Student: The target is a GHKL domain-containing protein from an unclassified Butyrivibrio: MISNLIENAIHACEKVPENERRIDINARYKSRLLIEISNSCADKIVLDAEGHPFSNEENHGIGTRSVLNFINQTDSEIRYIAEEKTFKVRMLVS

The starting design is an 87-residue minibinder: PPPPKPLKITSPIKTGGIEVTIKGIVTPEDEDFDKDWREWAGDKEEKKEITEEAMRRFRRFVEDLIEEVRRRLRRWALRLLREKKDQ

A model of the two together, with the target as the first chain:
């Protein structure tokens, strides 16, 4: 599951000028594991009414269903934050 | 035994023009991570003492994550080099 998010972040950075390509991964643990993966993106990611990125060919289906299956199976939570040049995925993992 | 000390791991990685920073943090206070995170997770976060076992598992998780990122960046960079040679 995490490896799919890493792959998506790298893929998004390919479209960004080399001097702006960044991926920030923040992991924090208290009683549960909180993970945030932030990546540069060329265009702001569009979110649907549920706050999920559209599963289109730009995200290339790699891992989106796998991520949602993991979230459902583990009673975890996921949140997406779309900014002009940055896309963030936050997970609270059980 | 004394409570576990805060853990902070930072690993910068730069490969193929992508700059990656990986941070792993364990602290009794979570203000530095994100105010939005505290709003989202705070009521769902159980107040527990962080055990030495939990610290070891988290450290291993962060170390494995760093290696996974290194592995994927290396594969990606090699793929780009092959594509340039095939032009």
């Amino acid at each position: 599951m995490i490896s799919n998010l890493i792959e998506n972040a790298i893929h998004a950075c390919e479209k960004v000028p080399e001097n702006e390509r960044r991926i920030d991964i923040n992991a924090r643990y208290k009683s549960r594991l909180l993970i945030e993966i932030s990546n540069s993106c060329a265009d702001k990611i569009v979110l649907d009414a549920e706050g999920h990125p559209f599963s289109n060919e730009e995200n290339h289906g790699i891992g989106t269903r796998s991520v949602l299956n993991f979230i459902n199976q583990t009673d975890s939570e996921i949140r997406y934050i779309a900014e002009e040049k940055t896309f963030k995925v936050r997970m609270l993992v059980s | 035994p004394p409570p576990p000390k805060p853990l902070k791991i930072t690993s910068p990685i730069k490969t193929g023009g992508i700059e990656v920073t990986i941070k792993g943090i364990v602290t009794p206070e979570d203000e530095d991570f994100d105010k939005d995170w505290r709003e989202w997770a705070g009521d769902k976060e159980e107040k527990k003492e962080i055990t030495e076992e939990a610290m070891r598992r988290f450290r291993r998780f962060v170390e494995d994550l760093i290696e996974e990122v290194r592995r994927r960046l290396r594969r990606w960079a090699l793929r780009l080099l092959r594509e340039k040679k095939d032009q």

How does it sit?

Tutor: Its second strand pairs with the target's backbone from Arg21 to Tyr29. Its first helix covers the target's sheet around Leu34 and Leu92, and its second runs from target Tyr29 to the helix bearing Ile6 and Ile10. Every structure here, and every gain, loss or tie, is a computational estimate, not a measurement.

Student: With that as the baseline, what happens to binding with p.Asp30Leu/p.Ala41Asp/p.Phe58Gly/p.Leu80Val?

Tutor: Binder Asp30 touches target Arg28, Ala41 touches target Leu92, and Leu80 grazes target Glu14. Phe58 rests against target Ala27, Arg28, Tyr29 and Leu33. Predicted binding deteriorates. Asp41 gains a salt bridge to target Arg32, but glycine gives up the ring's packing, a plausible cause among the four edits.

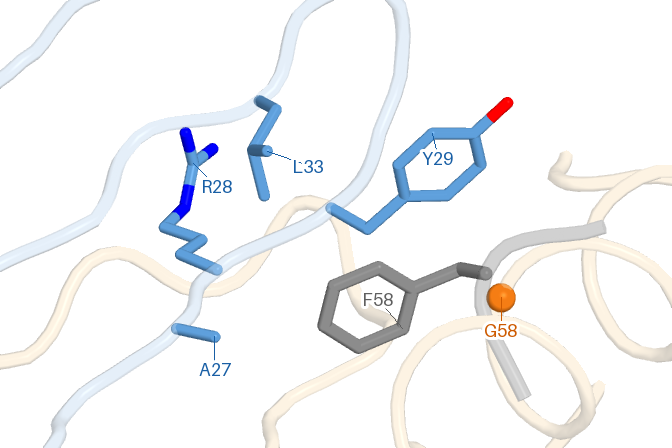
The p.Phe58Gly edit by target Ala27, Arg28, Tyr29 and Leu33, with old side chains gray, new ones orange and target residues blue. Dashes in these pictures mark polar contacts in a single prediction; a bond that most other predictions lack is treated as absent in the text.

Student: What consequence does p.Asp32Glu/p.Glu46Thr have?

Tutor: Binder Asp32 skims target Arg28, and Glu46's backbone hydrogen-bonds to target Ser31. Modelled binding is essentially unchanged. Both contacts fade, suggesting that neither contributes much.

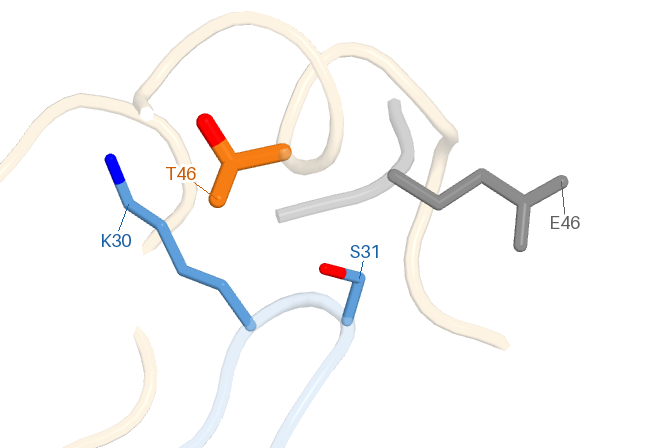
The p.Glu46Thr edit near target Lys30 and Ser31, with the old binder overlaid on the new pose.

Student: Briefly, what is the expected effect of p.Phe33Trp/p.Glu46Ser?

Tutor: Binder Phe33 lies on target Asn26, Arg28 and Leu34, while Glu46 has that bond to target Ser31. No real effect is expected. The bond goes, but tryptophan still covers target Arg28 and Leu34, so either ring seems to serve.

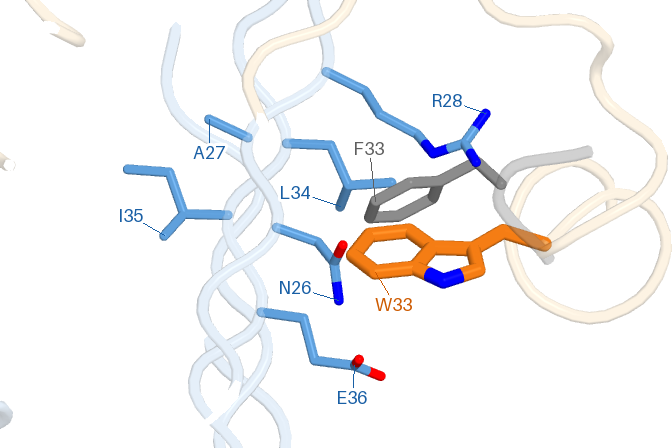
The p.Phe33Trp edit near target Asn26, Arg28 and Leu34.

Student: What happens with p.Val20Gln/p.Arg72Met?

Tutor: Binder Val20 meets target Ile23. Arg72 leans on target Ile6 and forms a salt bridge with Glu7. Predicted binding worsens. Met72 trades the bridge for packing along target Ser3, Ile6 and Glu7, while Gln20 hardly reaches target Ile23. Polar glutamine may suit that greasy spot poorly, though neither edit is isolated.

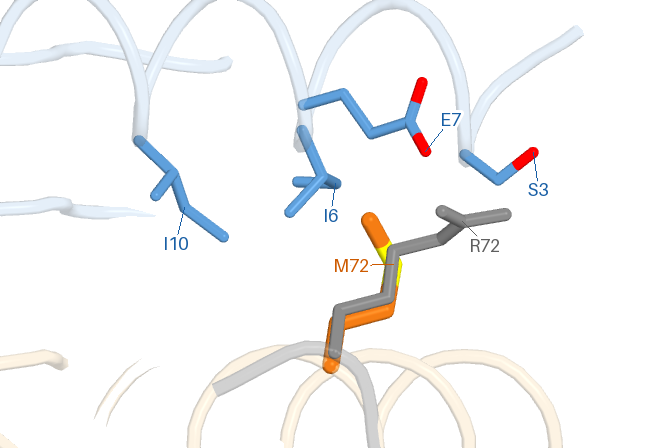
The p.Arg72Met edit beside target Ser3, Ile6, Glu7 and Ile10.

Student: What follows from p.Ile22Val/p.Trp37Val/p.Trp40Gly/p.Arg72Leu?

Tutor: Binder Ile22 touches target Ile25, Trp37 touches target Leu34, and Arg72 bridges to target Glu7. Trp40 spreads across the target's sheet, including Leu34, Arg90 and Leu92. Computed binding stays about the same. Val22 keeps its contact, but positions 37 and 40 lose theirs. Leu72's packing on target Ser3, Ile6 and Glu7 may compensate, or the tryptophans may matter less than their size suggests.

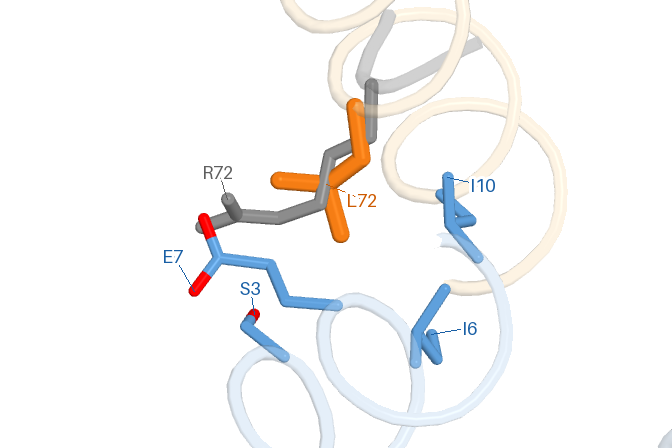
The p.Arg72Leu edit beside target Ser3, Ile6, Glu7 and Ile10.

Student: What should I expect from p.Ile18Thr/p.Val20Ile/p.Phe58Leu/p.Arg72Asn?

Tutor: Binder Ile18 nestles against target Cys13, Arg21 and Ile23. Val20 also meets target Ile23, Phe58 target Tyr29 and Leu33, and Arg72 target Ile6 and Glu7. Binding is expected to diminish sharply. No reliable pose emerges, so contacts cannot explain it. Shrinking several side chains that cover nonpolar surface may be too much at once.

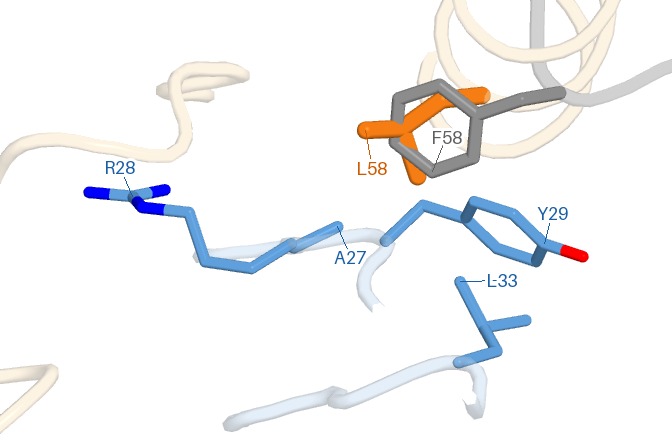
The p.Phe58Leu edit with target Ala27, Arg28, Tyr29 and Leu33.

Student: How does binding respond to p.Ile25Phe/p.Thr27Ser/p.Trp40Gly/p.Glu45Asp?

Tutor: Binder Ile25 pairs with the backbone of target Ala27 and Tyr29, which Thr27 brushes. Trp40 covers the target's sheet, and Glu45 hydrogen-bonds to target Ser31. Predicted binding stays level. Phe25 preserves the pairing and adds contact with target Arg28, while Gly40 and Asp45 scarcely touch anything. Trp40 again looks dispensable.

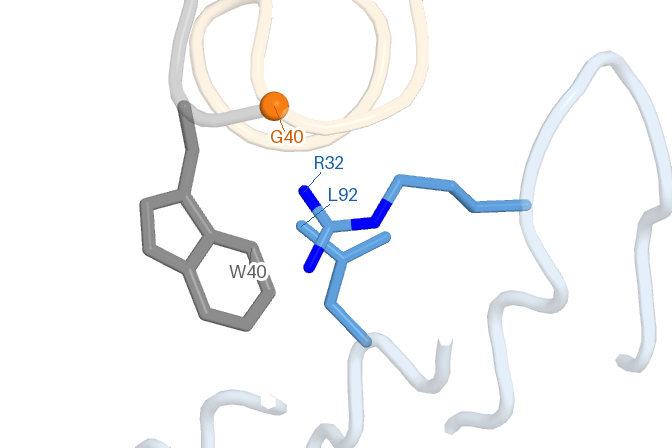
The p.Trp40Gly edit near target Arg32 and Leu92, with the old binder overlaid on the new pose.

Student: What consequence does p.Thr21Ile/p.Asp36Glu/p.Ala54Gly/p.Glu68Met have?

Tutor: Binder Thr21 pairs with target Ile23 and Ile25 and hydrogen-bonds to Arg22. Ala54 touches target Tyr29, while Asp36 and Glu68 make only glancing contacts. There is no clear modelled change. Ile21 keeps the backbone pairing, Glu36 bridges to target Arg79, and Met68 reaches target Ile2 and Ser3. These gains may offset looser contact with target Arg22 and Tyr29.

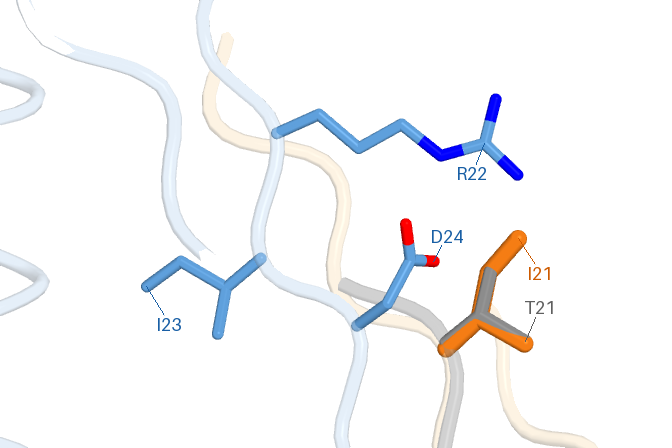
The p.Thr21Ile edit opposite target Arg22, Ile23 and Asp24.

Student: What is the expected effect of p.Pro12Ile/p.Lys23Thr?

Tutor: Binder Pro12 has no lasting target contact, and Lys23 pairs with the backbone of target Ile25 and Ala27. The edits are expected to enhance binding, so this candidate becomes the baseline. Contacts at both positions are unchanged and don't explain the gain, although binder Leu65 now reaches target Ile25. Isoleucine and threonine both favor strands, so they may steady the binder's sheet.

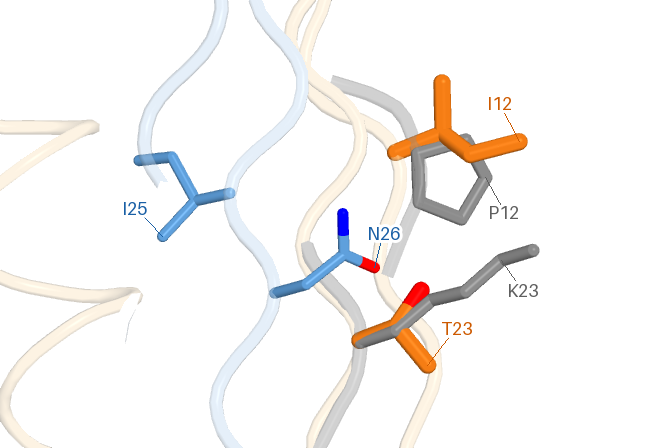
The p.Pro12Ile/p.Lys23Thr edits, with target Ile25 and Asn26.

Student: What happens when that baseline carries p.Ile25Leu/p.Trp76Phe?

Tutor: Binder Ile25 pairs with the target's strand and here touches its Arg28. Trp76 covers target Ile10 and Glu14, hydrogen-bonding to the latter. Predicted binding holds steady. Leu25 keeps its contacts, and Phe76 keeps the packing without the bond, so the ring probably matters more.

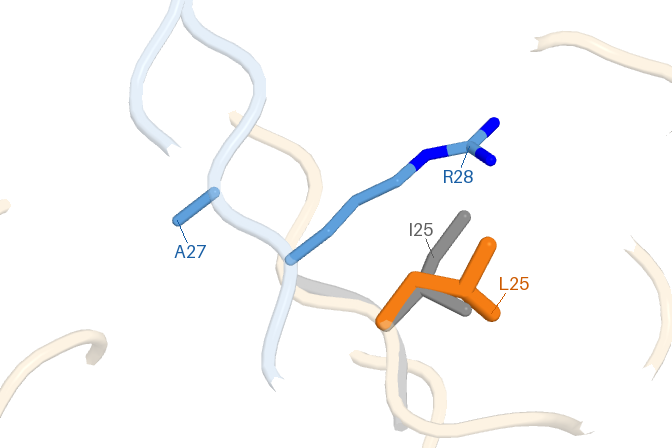
The p.Ile25Leu edit beside target Ala27 and Arg28.

Student: What follows from p.Val26Ala/p.Trp37Phe/p.Ala41Phe/p.Arg72Leu?

Tutor: Binder Val26 grazes target Tyr29, Trp37 touches target Arg32, Leu34 and Leu92, and Ala41 reaches only target Leu92. Arg72 contacts target Ser3, Ile6 and Glu7. Computed binding becomes stronger, and this candidate is the new baseline.

Phe41 spans target Leu34, Glu77, Arg79, Arg90, Met91 and Leu92, the patch Trp40 covered at the start, while Phe37 retains only target Leu92. Ala26 settles against target Tyr29, and Leu72 against target Ser3 and Ile6. A flat ring lying over nonpolar side chains and arginine stems could explain the gain, but no edit can take sole credit.

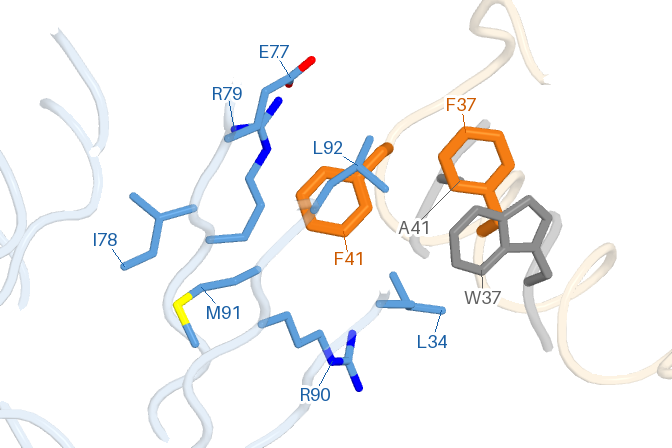
The p.Trp37Phe/p.Ala41Phe edits by target Leu34, Glu77, Arg79, Arg90 and Leu92.

Student: What should I expect from p.Glu19Trp/p.Ile22Phe/p.Phe41Trp/p.Trp76Tyr?

Tutor: Binder Glu19 forms a salt bridge with target Arg22, Ile22 touches target Ile25, Phe41 covers that sheet patch, and Trp76 bonds to target Glu14. Binding is expected to diminish. Trp19 loses the bridge, Trp41 loses target Leu34, and Tyr76 bonds to target Arg21 instead. Phe22 still touches target Ile25, but binder Val20 no longer does. The added bulk may disturb the fit.

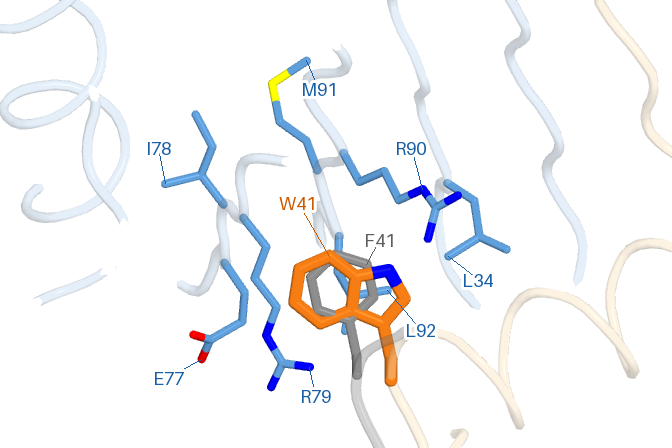
The p.Phe41Trp edit by target Leu34, Ile78, Arg79, Arg90 and Leu92.

Student: What happens with p.Phe37Gln/p.Glu46Leu/p.Glu68Arg/p.Arg79Lys?

Tutor: Binder Phe37 touches target Leu92, and Glu68 hydrogen-bonds to target Ser3. Glu46 and Arg79 only brush target Ser31 and His11, respectively. Predicted binding stays level. Leu46 and Lys79 lose contact, but Gln37 and Arg68 keep their partners, suggesting that position 37 needs no ring and position 68 accepts either charge.

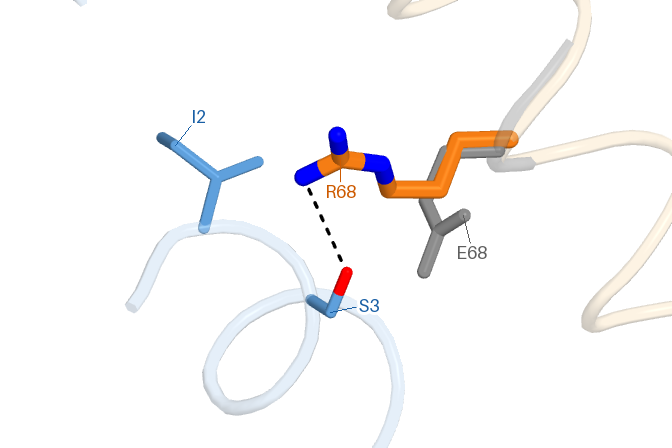
The p.Glu68Arg edit beside target Ile2 and Ser3.

Student: What consequence does p.Glu45Asp/p.Ala54Met have?

Tutor: Binder Glu45 now lacks a stable target contact, and Ala54 touches target Tyr29. Modelled binding is essentially unchanged. Asp45 stays clear of the target, and Met54 meets the same tyrosine, so its extra length apparently adds little.

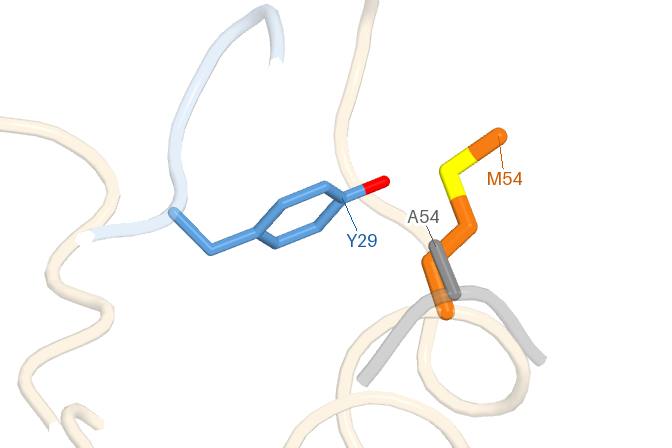
The p.Ala54Met edit next to target Tyr29.

Student: What is the expected effect of p.Ile25Leu/p.Lys48Val?

Tutor: Binder Ile25 pairs with target Ala27 and Tyr29, and Lys48 skims target Ser31. No appreciable effect is expected. Leu25 keeps the pairing and touches target Arg28, while Val48 remains at the fringe, where it probably contributes little.

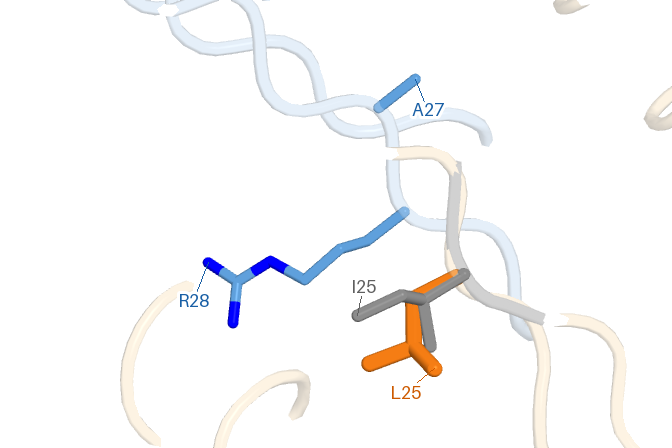
The p.Ile25Leu edit near target Ala27 and Arg28.

Student: And what happens with p.Ile25Leu/p.Ala54Met?

Tutor: Binder Ile25 supplies that backbone pairing, and Ala54 rests on target Tyr29. Predicted binding stays level. Both contacts persist, consistent with position 25 working mainly through its backbone.

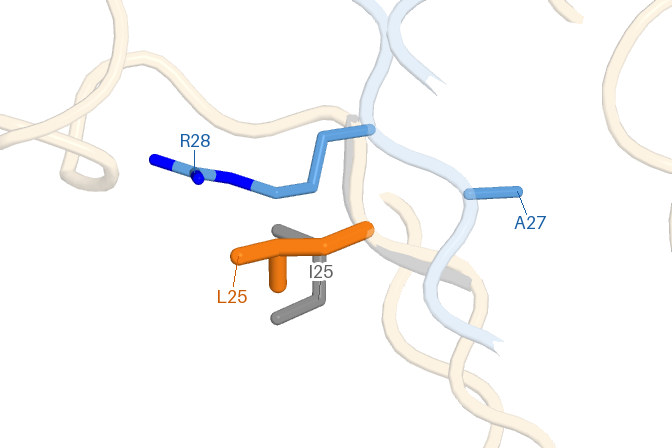
The p.Ile25Leu edit alongside target Ala27 and Arg28.

Student: Which design comes out best?

Tutor: The baseline carrying p.Pro12Ile/p.Lys23Thr/p.Val26Ala/p.Trp37Phe/p.Ala41Phe/p.Arg72Leu. It has a confidently modelled interface and is predicted to bind far better than the start.

Its sequence is: PPPPKPLKITSIIKTGGIEVTITGIATPEDEDFDKDFREWFGDKEEKKEITEEAMRRFRRFVEDLIEEVRRLLRRWALRLLREKKDQ

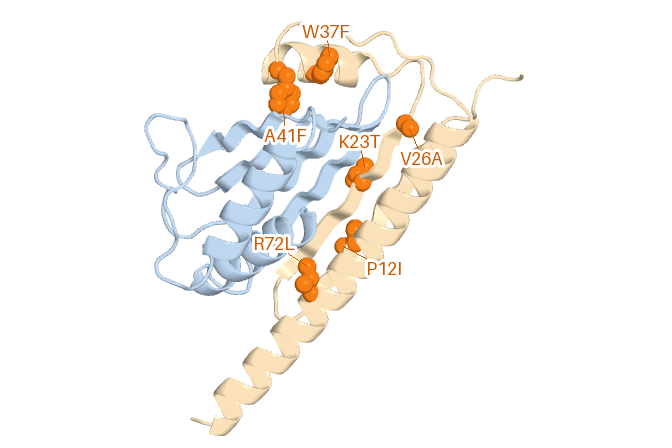
The whole final complex, with the target pale blue, the binder pale orange and side chains that differ from the start as orange spheres.

Student: What does this target want from a binder?

Tutor: The predictions favor a strand paired with the target's edge through binder positions 19, 21, 23 and 25, with nonpolar packing on either side. On the binder, that means Ile18 and Val20 against target Ile23, Phe58 by target Tyr29 and Leu33, and Phe41 by target Leu34 and Leu92. Along the target's helix, they favor binder Leu72 on target Ile6 and an aromatic ring at 76 on target Ile10. Binder loop positions 45, 46 and 48 look permissive.

They argue against shrinking Phe58, making positions 18 or 20 polar, or adding bulky rings at 19, 22 and 41 together. Because every candidate combines edits, each single-position preference remains an inference.